Designing a nanobody against TusA

The target is the sulfur carrier protein TusA from Gilliamella. Its binding site here is a face of beta strands, together with nearby loops and the start of the chain.

Target sequence: MKADKELNTTGLRCPEPIMMVRKTMRELAVGQVLLVIADDLATTRDIPSFCRHMDHELLSSQIECPPFYYWIKKMH

Starting nanobody: QVQLQESGGGLVQPGGSLRLSCAASGSTSSISLRGWYRQPPGKQREWVATILDRGSTIYADSVKGRFAISRDNAKNTVYLQMNDLKPEDTAVYYCNARMFVSSSWGQGTQVTVSS

The two are predicted to dock like this:
């Protein structure tokens, strides 16, 4: 799976990573995939919650060790 | 499945350089990104560097400016150029490949920085 855009949030802490994810997702076209890289543990809860609330698809997350990686598909 | 093999570790004096290699085999088209991790003696494994699918690179603060990750896609190989090595860089270095739903680890290569 290739991402259409990559967003690095390492070194940042809540609420900055989720704010950047929200802004970047608004910039994507429907069907595009964002790869988010993060090292804030809060993102392991915040990103799935964001995807549920915004009705975007969290295609995959890999959070077993930092950095964490999230693939998010823009659905509408 | 993806198999990873690290090489290039060894003993080096402080201030020296080493280049690590990680060759991937198997289902290599499934790899989304690759990275380097290290486990210092008596400590937990820690992240060092990642090269993303689009070719951008990111580094842990402790190695920025000294280490460089790169790749050769034709050889399915990633590299870690380590410069200005310090005793605290002593560790087993692991290559990691992330597929969409899983990850794979190499066996590790020892790097020892000692006078």
């Amino acid at each position: 799976m290739k991402a259409d855009k990559e967003l690095n949030t390492t070194g940042l802490r809540c609420p900055e990573p989720i704010m950047m994810v929200r802004k970047t997702m608004r910039e994507l076209a429907v069907g595009q995939v964002l790869l988010v890289i993060a090292d804030d543990l809060a993102t392991t809860r915040d990103i799935p919650s964001f995807c549920r609330h915004m009705d975007h698809e969290l295609l995959s997350s890999q959070i077993e060790c930092p950095p964490f990686y999230y693939w998010i598909k823009k659905m509408h | 499945q993806v198999q990873l093999q690290e090489s290039g570790g060894g003993l080096v004096q402080p201030g020296g350089s080493l280049r690590l290699s990680c060759a991937a085999s198997g289902s290599t088209s499934s790899i989304s990104l690759r990275g380097w991790y290290r486990q210092p003696p008596g400590k937990q494994r820690e992240w060092v560097a990642t090269i993303l699918d689009r070719g951008s690179t990111i580094y842990a603060d402790s190695v920025k400016g000294r280490f460089a990750i790169s790749r050769d896609n034709a050889k399915n190989t990633v590299y870690l150029q380590m410069n200005d090595l310090k005793p605290e860089d002593t560790a087993v270095y692991y290559c990691n490949a992330r597929m969409f739903v899983s990850s794979s680890w190499g066996q590790g290569t020892q790097v020892t920085v000692s006078s």

None of these binders was made or tested; all structures and binding effects are computed predictions. Residues are numbered sequentially along each chain, without an antibody numbering scheme. Every substitution is in the binder, and each design is compared with its parent, the best design so far.

1. After Phe100Ile, is the binder predicted to hold the target more or less tightly? Apparently neither. In the binder's third variable loop, CDR3, Phe100 rests against target Met1, Leu59 and Ser60. Isoleucine keeps Met1 and Leu59 and reaches target Trp71, retaining a backbone hydrogen bond to target Ser60 but losing one to Gln62. An aromatic ring seems dispensable here. The parent stays.

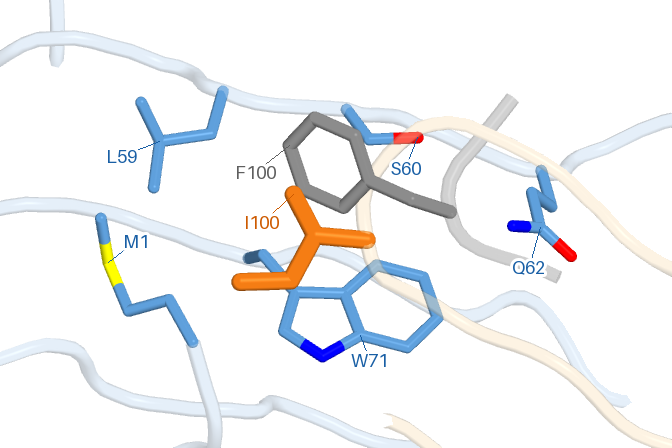
Phe100Ile near target Met1, Leu59, Ser60, Gln62 and Trp71, with the old side chain gray, the new one orange and target residues blue. Each close-up shows one of several predicted models, with close polar atoms joined by dashes; some don't hold up in repeat predictions, and the text doesn't count them.

2. What does Ser32Tyr + Phe100Arg do to predicted affinity? It leaves it about the same. In CDR1, tyrosine lies against target Met1 and Trp71, which serine only grazed. Arg100 keeps the backbone bonds but gives up phenylalanine's packing. Binder Asp53 loses its salt bridge to target Lys2, and binder Arg98 its bond to target Gln62, while binder Ser103 bonds to target Glu64. Gains and losses may cancel, and neither substitution is kept.

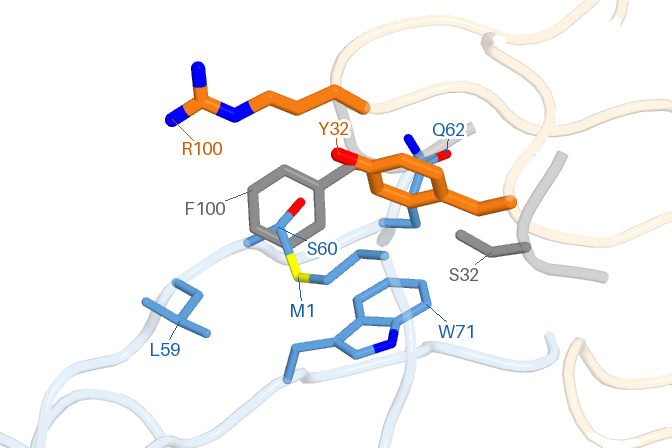
Ser32Tyr + Phe100Arg near target Met1, Ser60, Gln62 and Trp71.

3. Does Leu52Phe + Ile58Tyr make a weaker binder? Yes, the prediction is far weaker. In the parent's CDR2, Leu52 lies against target Glu6, and Ile58 against target Asn8 and Ile37. The variant has no reliable bound arrangement, so its contacts are unknown. Two rings may be too bulky against these strands, but neither can be singled out. The parent stays.

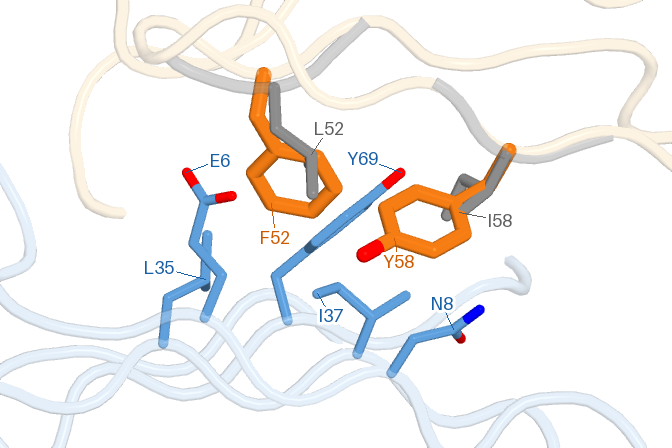
Leu52Phe + Ile58Tyr laid onto the parent's pose, near target Glu6, Asn8 and Ile37.

4. After Asp53Tyr + Ser102Phe, is modelled binding tighter or looser? Looser, it seems. Tyrosine still touches target Lys2 but lacks the negative charge for aspartate's salt bridge. In CDR3, Phe102 only brushes target Gln62, where serine made a backbone hydrogen bond. Each substitution gives up a polar contact, so either could be responsible, and both are dropped.

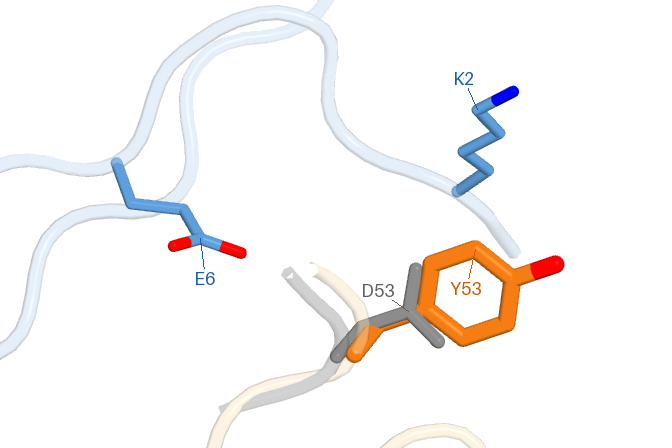
Asp53Tyr near target Lys2 and Glu6.

5. What does Phe100Tyr do to computed affinity? Essentially nothing. Tyrosine reproduces the packing with target Met1, Leu59 and Ser60 and the backbone bonds to target Ser60 and Gln62. Its added hydroxyl finds no partner, which plausibly explains the tie. The parent stays.

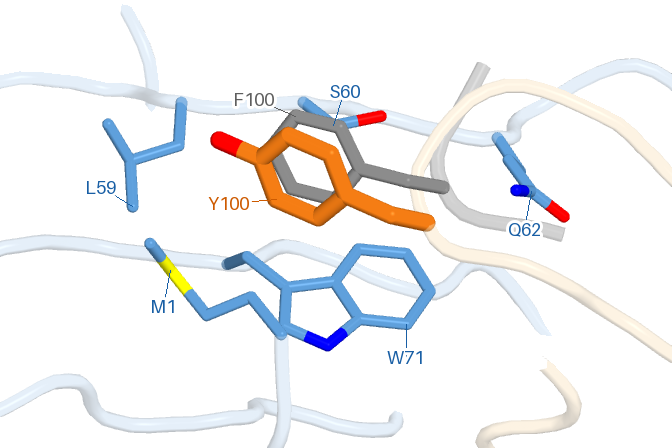
Phe100Tyr near target Met1, Leu59, Ser60 and Gln62.

6. Is Leu33Met + Ile58Thr expected to weaken binding? Yes, it is. In CDR1, methionine keeps leucine's contacts with target Tyr69 and Trp71 and adds Leu35. Thr58 trades packing with target Asn8 and Ile37 for a hydrogen bond to target Thr10. Meanwhile binder Arg98 leaves target Tyr69, and binder Met99 loses its backbone bond to target Gln62. The new contacts apparently fail to cover these losses, and the pair is dropped.

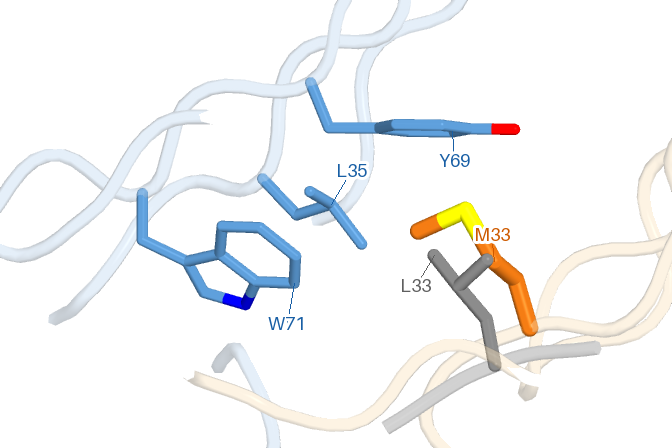
Leu33Met near target Leu35, Tyr69 and Trp71.

7. After Met99Ser, does the modelled binder hold on more or less firmly? More firmly, it seems. Both side chains stay clear of the target, while the backbone bonds to target Gln62. Elsewhere, binder Asp53 gains a backbone bond to target Glu6, binder Ser56 loses its bond to that residue, and some CDR3 packing disappears. These shifts do not clearly explain the gain; a small polar residue may simply suit the loop. This design becomes the parent.

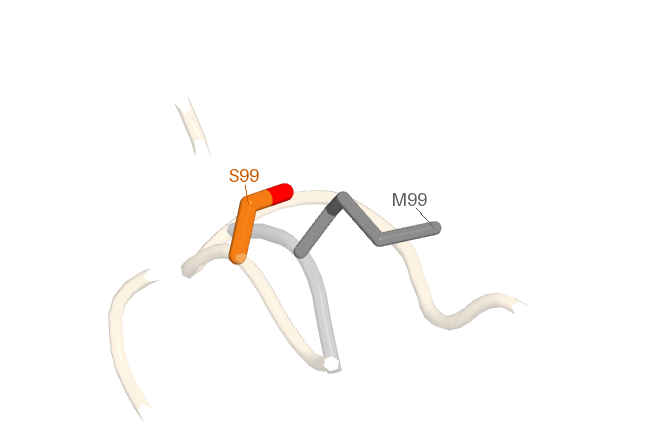
Met99Ser, with no target residue close enough to be drawn.

8. What does Ser99Leu + Phe100Ser do to predicted affinity? It reduces it sharply. The backbone bonds to target Gln62 and Ser60 survive, but serine makes none of the packing that Phe100 has in this parent with target Met1, Ser60 and Trp71. Leucine adds no contact in return. Lost coverage at 100 and renewed bulk at 99 could both contribute. The parent stays.

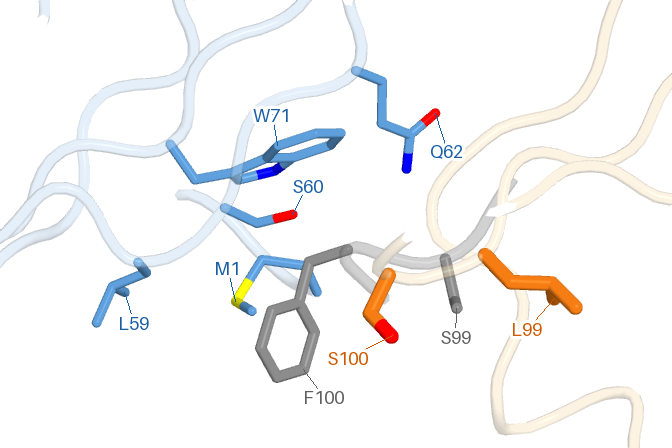
Ser99Leu + Phe100Ser near target Met1, Ser60, Gln62 and Trp71.

9. Does Arg98Val make a weaker binder in the model? Yes, a weaker one. This CDR3 arginine hydrogen-bonds to target Gln62 and lies against the ring of target Tyr69. Short, nonpolar valine merely touches Gln62, and small contact gains elsewhere come with the loss of binder Asp53's backbone bond to target Glu6. Arginine's reach and polar tip together probably suit this spot, and it stays.

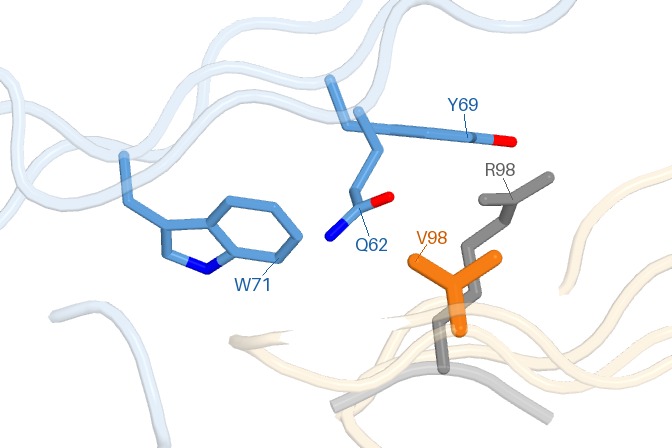
Arg98Val near target Gln62, Tyr69 and Trp71.

10. After Leu52Ser + Ile58Thr, is binding predicted to be stronger or weaker? Much weaker. The parent's Leu52 and Ile58 both touch target Ile37, with Leu52 also against target Glu6 and Ile58 against target Asn8. Smaller polar residues may leave this patch poorly covered, although the variant's placement is too uncertain to show it. The pair is dropped.

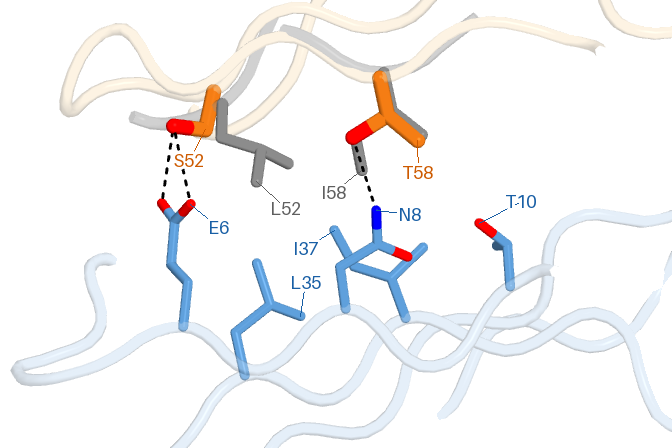
Leu52Ser + Ile58Thr near target Glu6, Asn8, Thr10 and Ile37.

11. What does Leu33Ile + Leu52Asn do to expected affinity? It lowers it greatly. The parent's leucines cover target Tyr69 and Trp71 from position 33, and target Glu6 and Ile37 from 52. Isoleucine branches closer to the backbone, and asparagine is polar despite its leucine-like shape. Either might spoil the fit, but no trustworthy complex emerges to tell. The parent stays.

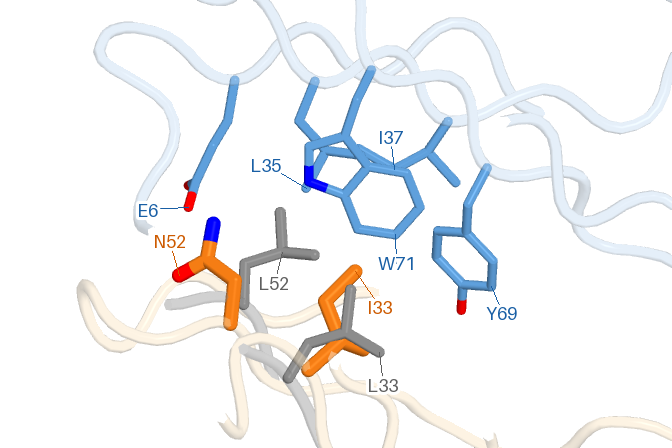
Leu33Ile + Leu52Asn laid onto the parent's pose, near target Glu6, Ile37, Tyr69 and Trp71.

12. Is Ile58Phe + Ser99Gly predicted to loosen binding? Yes, it loosens it. Phenylalanine keeps target Ile37 but exchanges target Asn8 for Pro67. Glycine preserves the backbone bond to target Gln62, though it may make CDR3 too flexible. The contacts do not settle which matters, and neither substitution is kept.

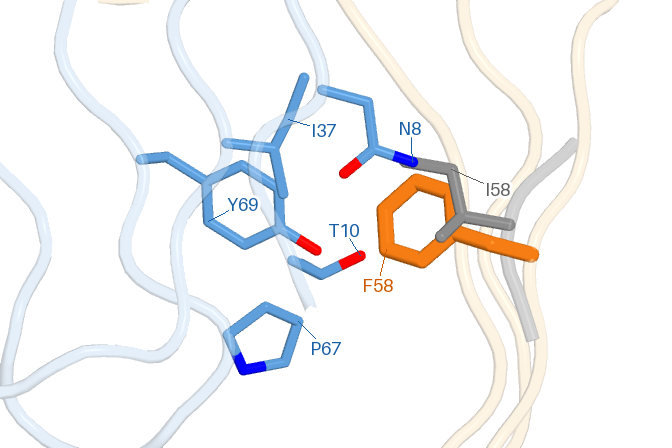
Ile58Phe near target Asn8, Ile37 and Pro67.

13. After Leu33Gln + Arg98Lys, is the computed grip firmer or looser? Far looser. Glutamine stays against target Tyr69 but loses Trp71. Lysine touches target Gln62 and Tyr69 without arginine's hydrogen bond, so positive charge alone does not reproduce that contact. A polar residue on the aromatic patch may also be costly, though the effects cannot be separated. The parent stays.

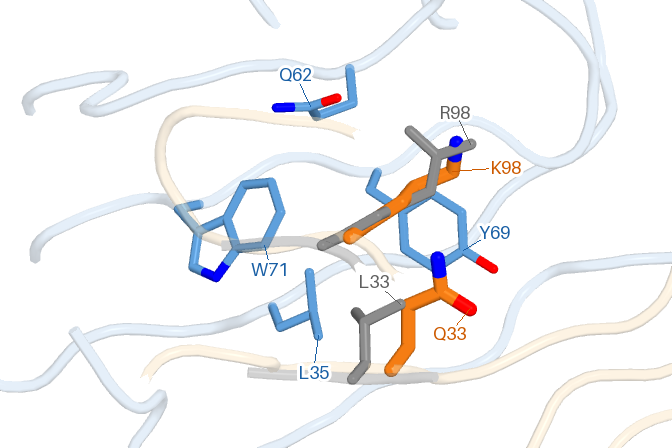
Leu33Gln + Arg98Lys near target Gln62, Tyr69 and Trp71.

14. What does Phe100Val do to predicted affinity? It raises it. Valine keeps the packing with target Met1 and Trp71 and the backbone bond to target Ser60, while its side chain touches target Leu59 instead of Ser60. A compact group may fit more easily, yet isoleucine made the same contacts in an earlier parent without a gain, so contacts alone do not explain this. Val100 is carried forward.

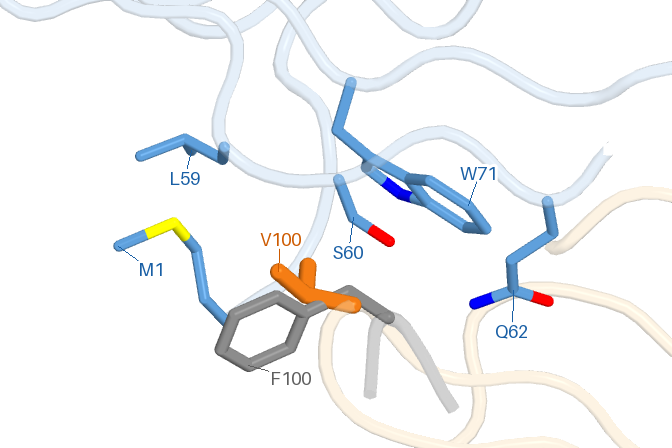
Phe100Val near target Met1, Leu59, Ser60 and Trp71.

15. Does Ser32Ala make a weaker binder? Not weaker, just about equivalent in the prediction. Serine rests against target Trp71, while alanine only skims it. That small contact appears to contribute little in this parent, which stays.

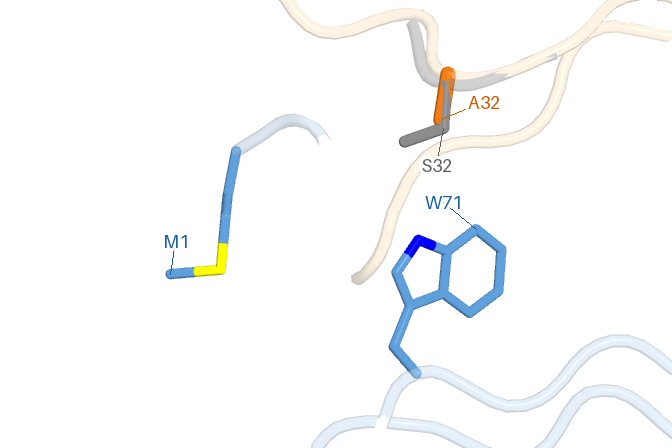
Ser32Ala near target Met1 and Trp71.

16. After Ser56Thr + Ile58Thr, is the binder expected to bind more or less tightly? More tightly, it seems. Where Ser56 hardly reached target Glu6, threonine nestles against it and hydrogen-bonds through both backbone and side chain. Thr58 keeps the packing with target Asn8 and Ile37 and adds a bond to target Thr10. CDR1 also gains bonds to target Lys2 and Trp71, although binder Leu52 leaves target Ile37 and binder Arg54 loses its bond to target Ala3. Threonine's pairing of methyl and hydroxyl plausibly suits this partly polar surface. Thr58 also appeared in two losing designs, so its value may depend on its neighbours. Both substitutions enter the parent.

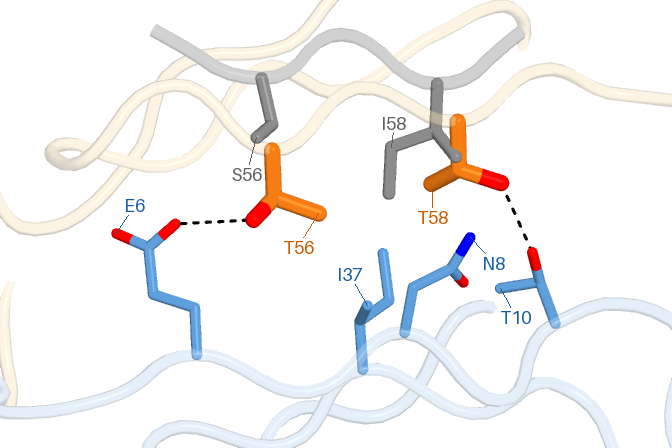
Ser56Thr + Ile58Thr near target Glu6, Asn8, Thr10 and Ile37.

17. What does Leu52Pro + Asp53Ser do to modelled affinity? It reduces it steeply. Proline retains target Glu6 but loses the contact Leu52 now makes with target Leu35. Serine adds a bond to Glu6 but gives up the packing and salt bridge with target Lys2. CDR1 also loses its backbone bonds to Lys2, and binder Leu33 leaves target Trp71. Proline's rigid backbone and the missing charge could both be involved. The parent stays.

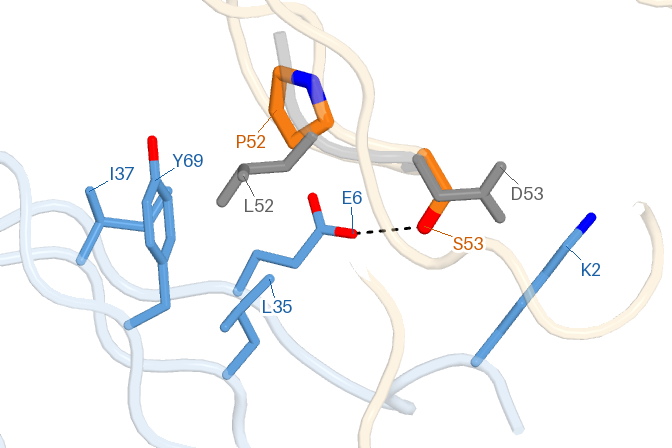
Leu52Pro + Asp53Ser near target Lys2, Glu6 and Leu35.

18. Is Arg54Leu + Val100Glu predicted to weaken binding? Not weaken; strengthen, in fact. In CDR2, leucine gives up arginine's contacts with target Asp4, lies against target Lys5 and Glu6, and keeps the backbone bond to Glu6. Glutamate preserves valine's packing with target Met1 and Trp71 and the bond to target Ser60, adding a hydrogen bond to Met1's backbone. Binder Ser30 also bonds to that backbone, while binder Ser29 releases target Lys2. An acid may suit the target's amino terminus, and removing arginine may ease repulsion from its lysines, but the credit cannot be divided. Both are kept.

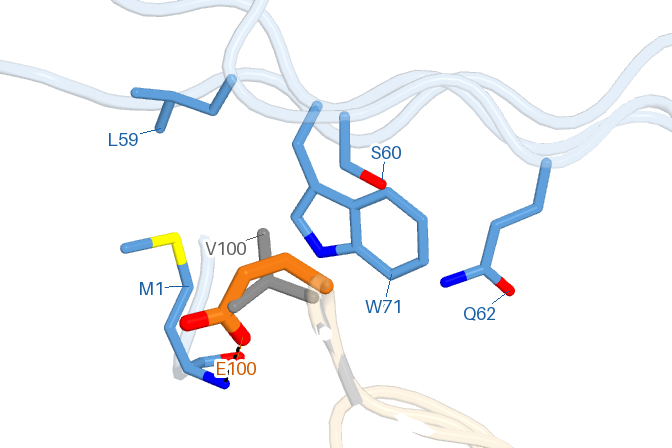
Val100Glu near target Met1, Ser60 and Trp71.

That design is the best overall, with a confidently modelled interface and far better predicted binding than the start. It carries Arg54Leu + Ser56Thr + Ile58Thr + Met99Ser + Phe100Glu.

Final sequence: QVQLQESGGGLVQPGGSLRLSCAASGSTSSISLRGWYRQPPGKQREWVATILDLGTTTYADSVKGRFAISRDNAKNTVYLQMNDLKPEDTAVYYCNARSEVSSSWGQGTQVTVSS

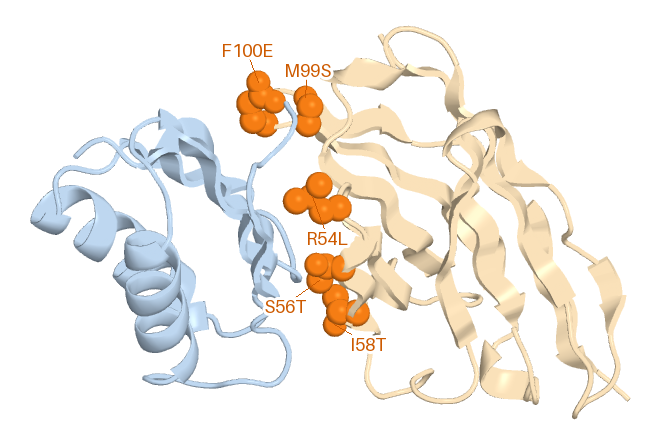
The final complex, with the target pale blue, the binder pale orange and side chains that differ from the start as orange spheres.

The predictions favor a nonpolar centre with polar contacts around it. Binder Leu33 covers target Tyr69 and Trp71, and binder Leu52 lies against target Glu6 and Leu35. Every design replacing either leucine fares worse, though always alongside another substitution. Binder Arg98 supplies a long side chain that spans target Tyr69 and Gln62, and binder Thr50 and Trp47, never varied, meet target Tyr69 and Pro67.

Around this centre, the models favor an acid at binder position 53 facing target Lys2, and threonines at 56 and 58 for target Glu6 and Thr10. They favor serine over methionine at 99, where only the backbone meets the target. Position 100 accepts varied chemistry, doing best with valine or, alongside Leu54, glutamate, both of which reach target Met1 and Trp71. The predictions argue against shortening Arg98 to valine and, less certainly because these come from paired substitutions, against rings at 52 or 58, proline at 52, polar replacements for the central leucines, and serine at 100.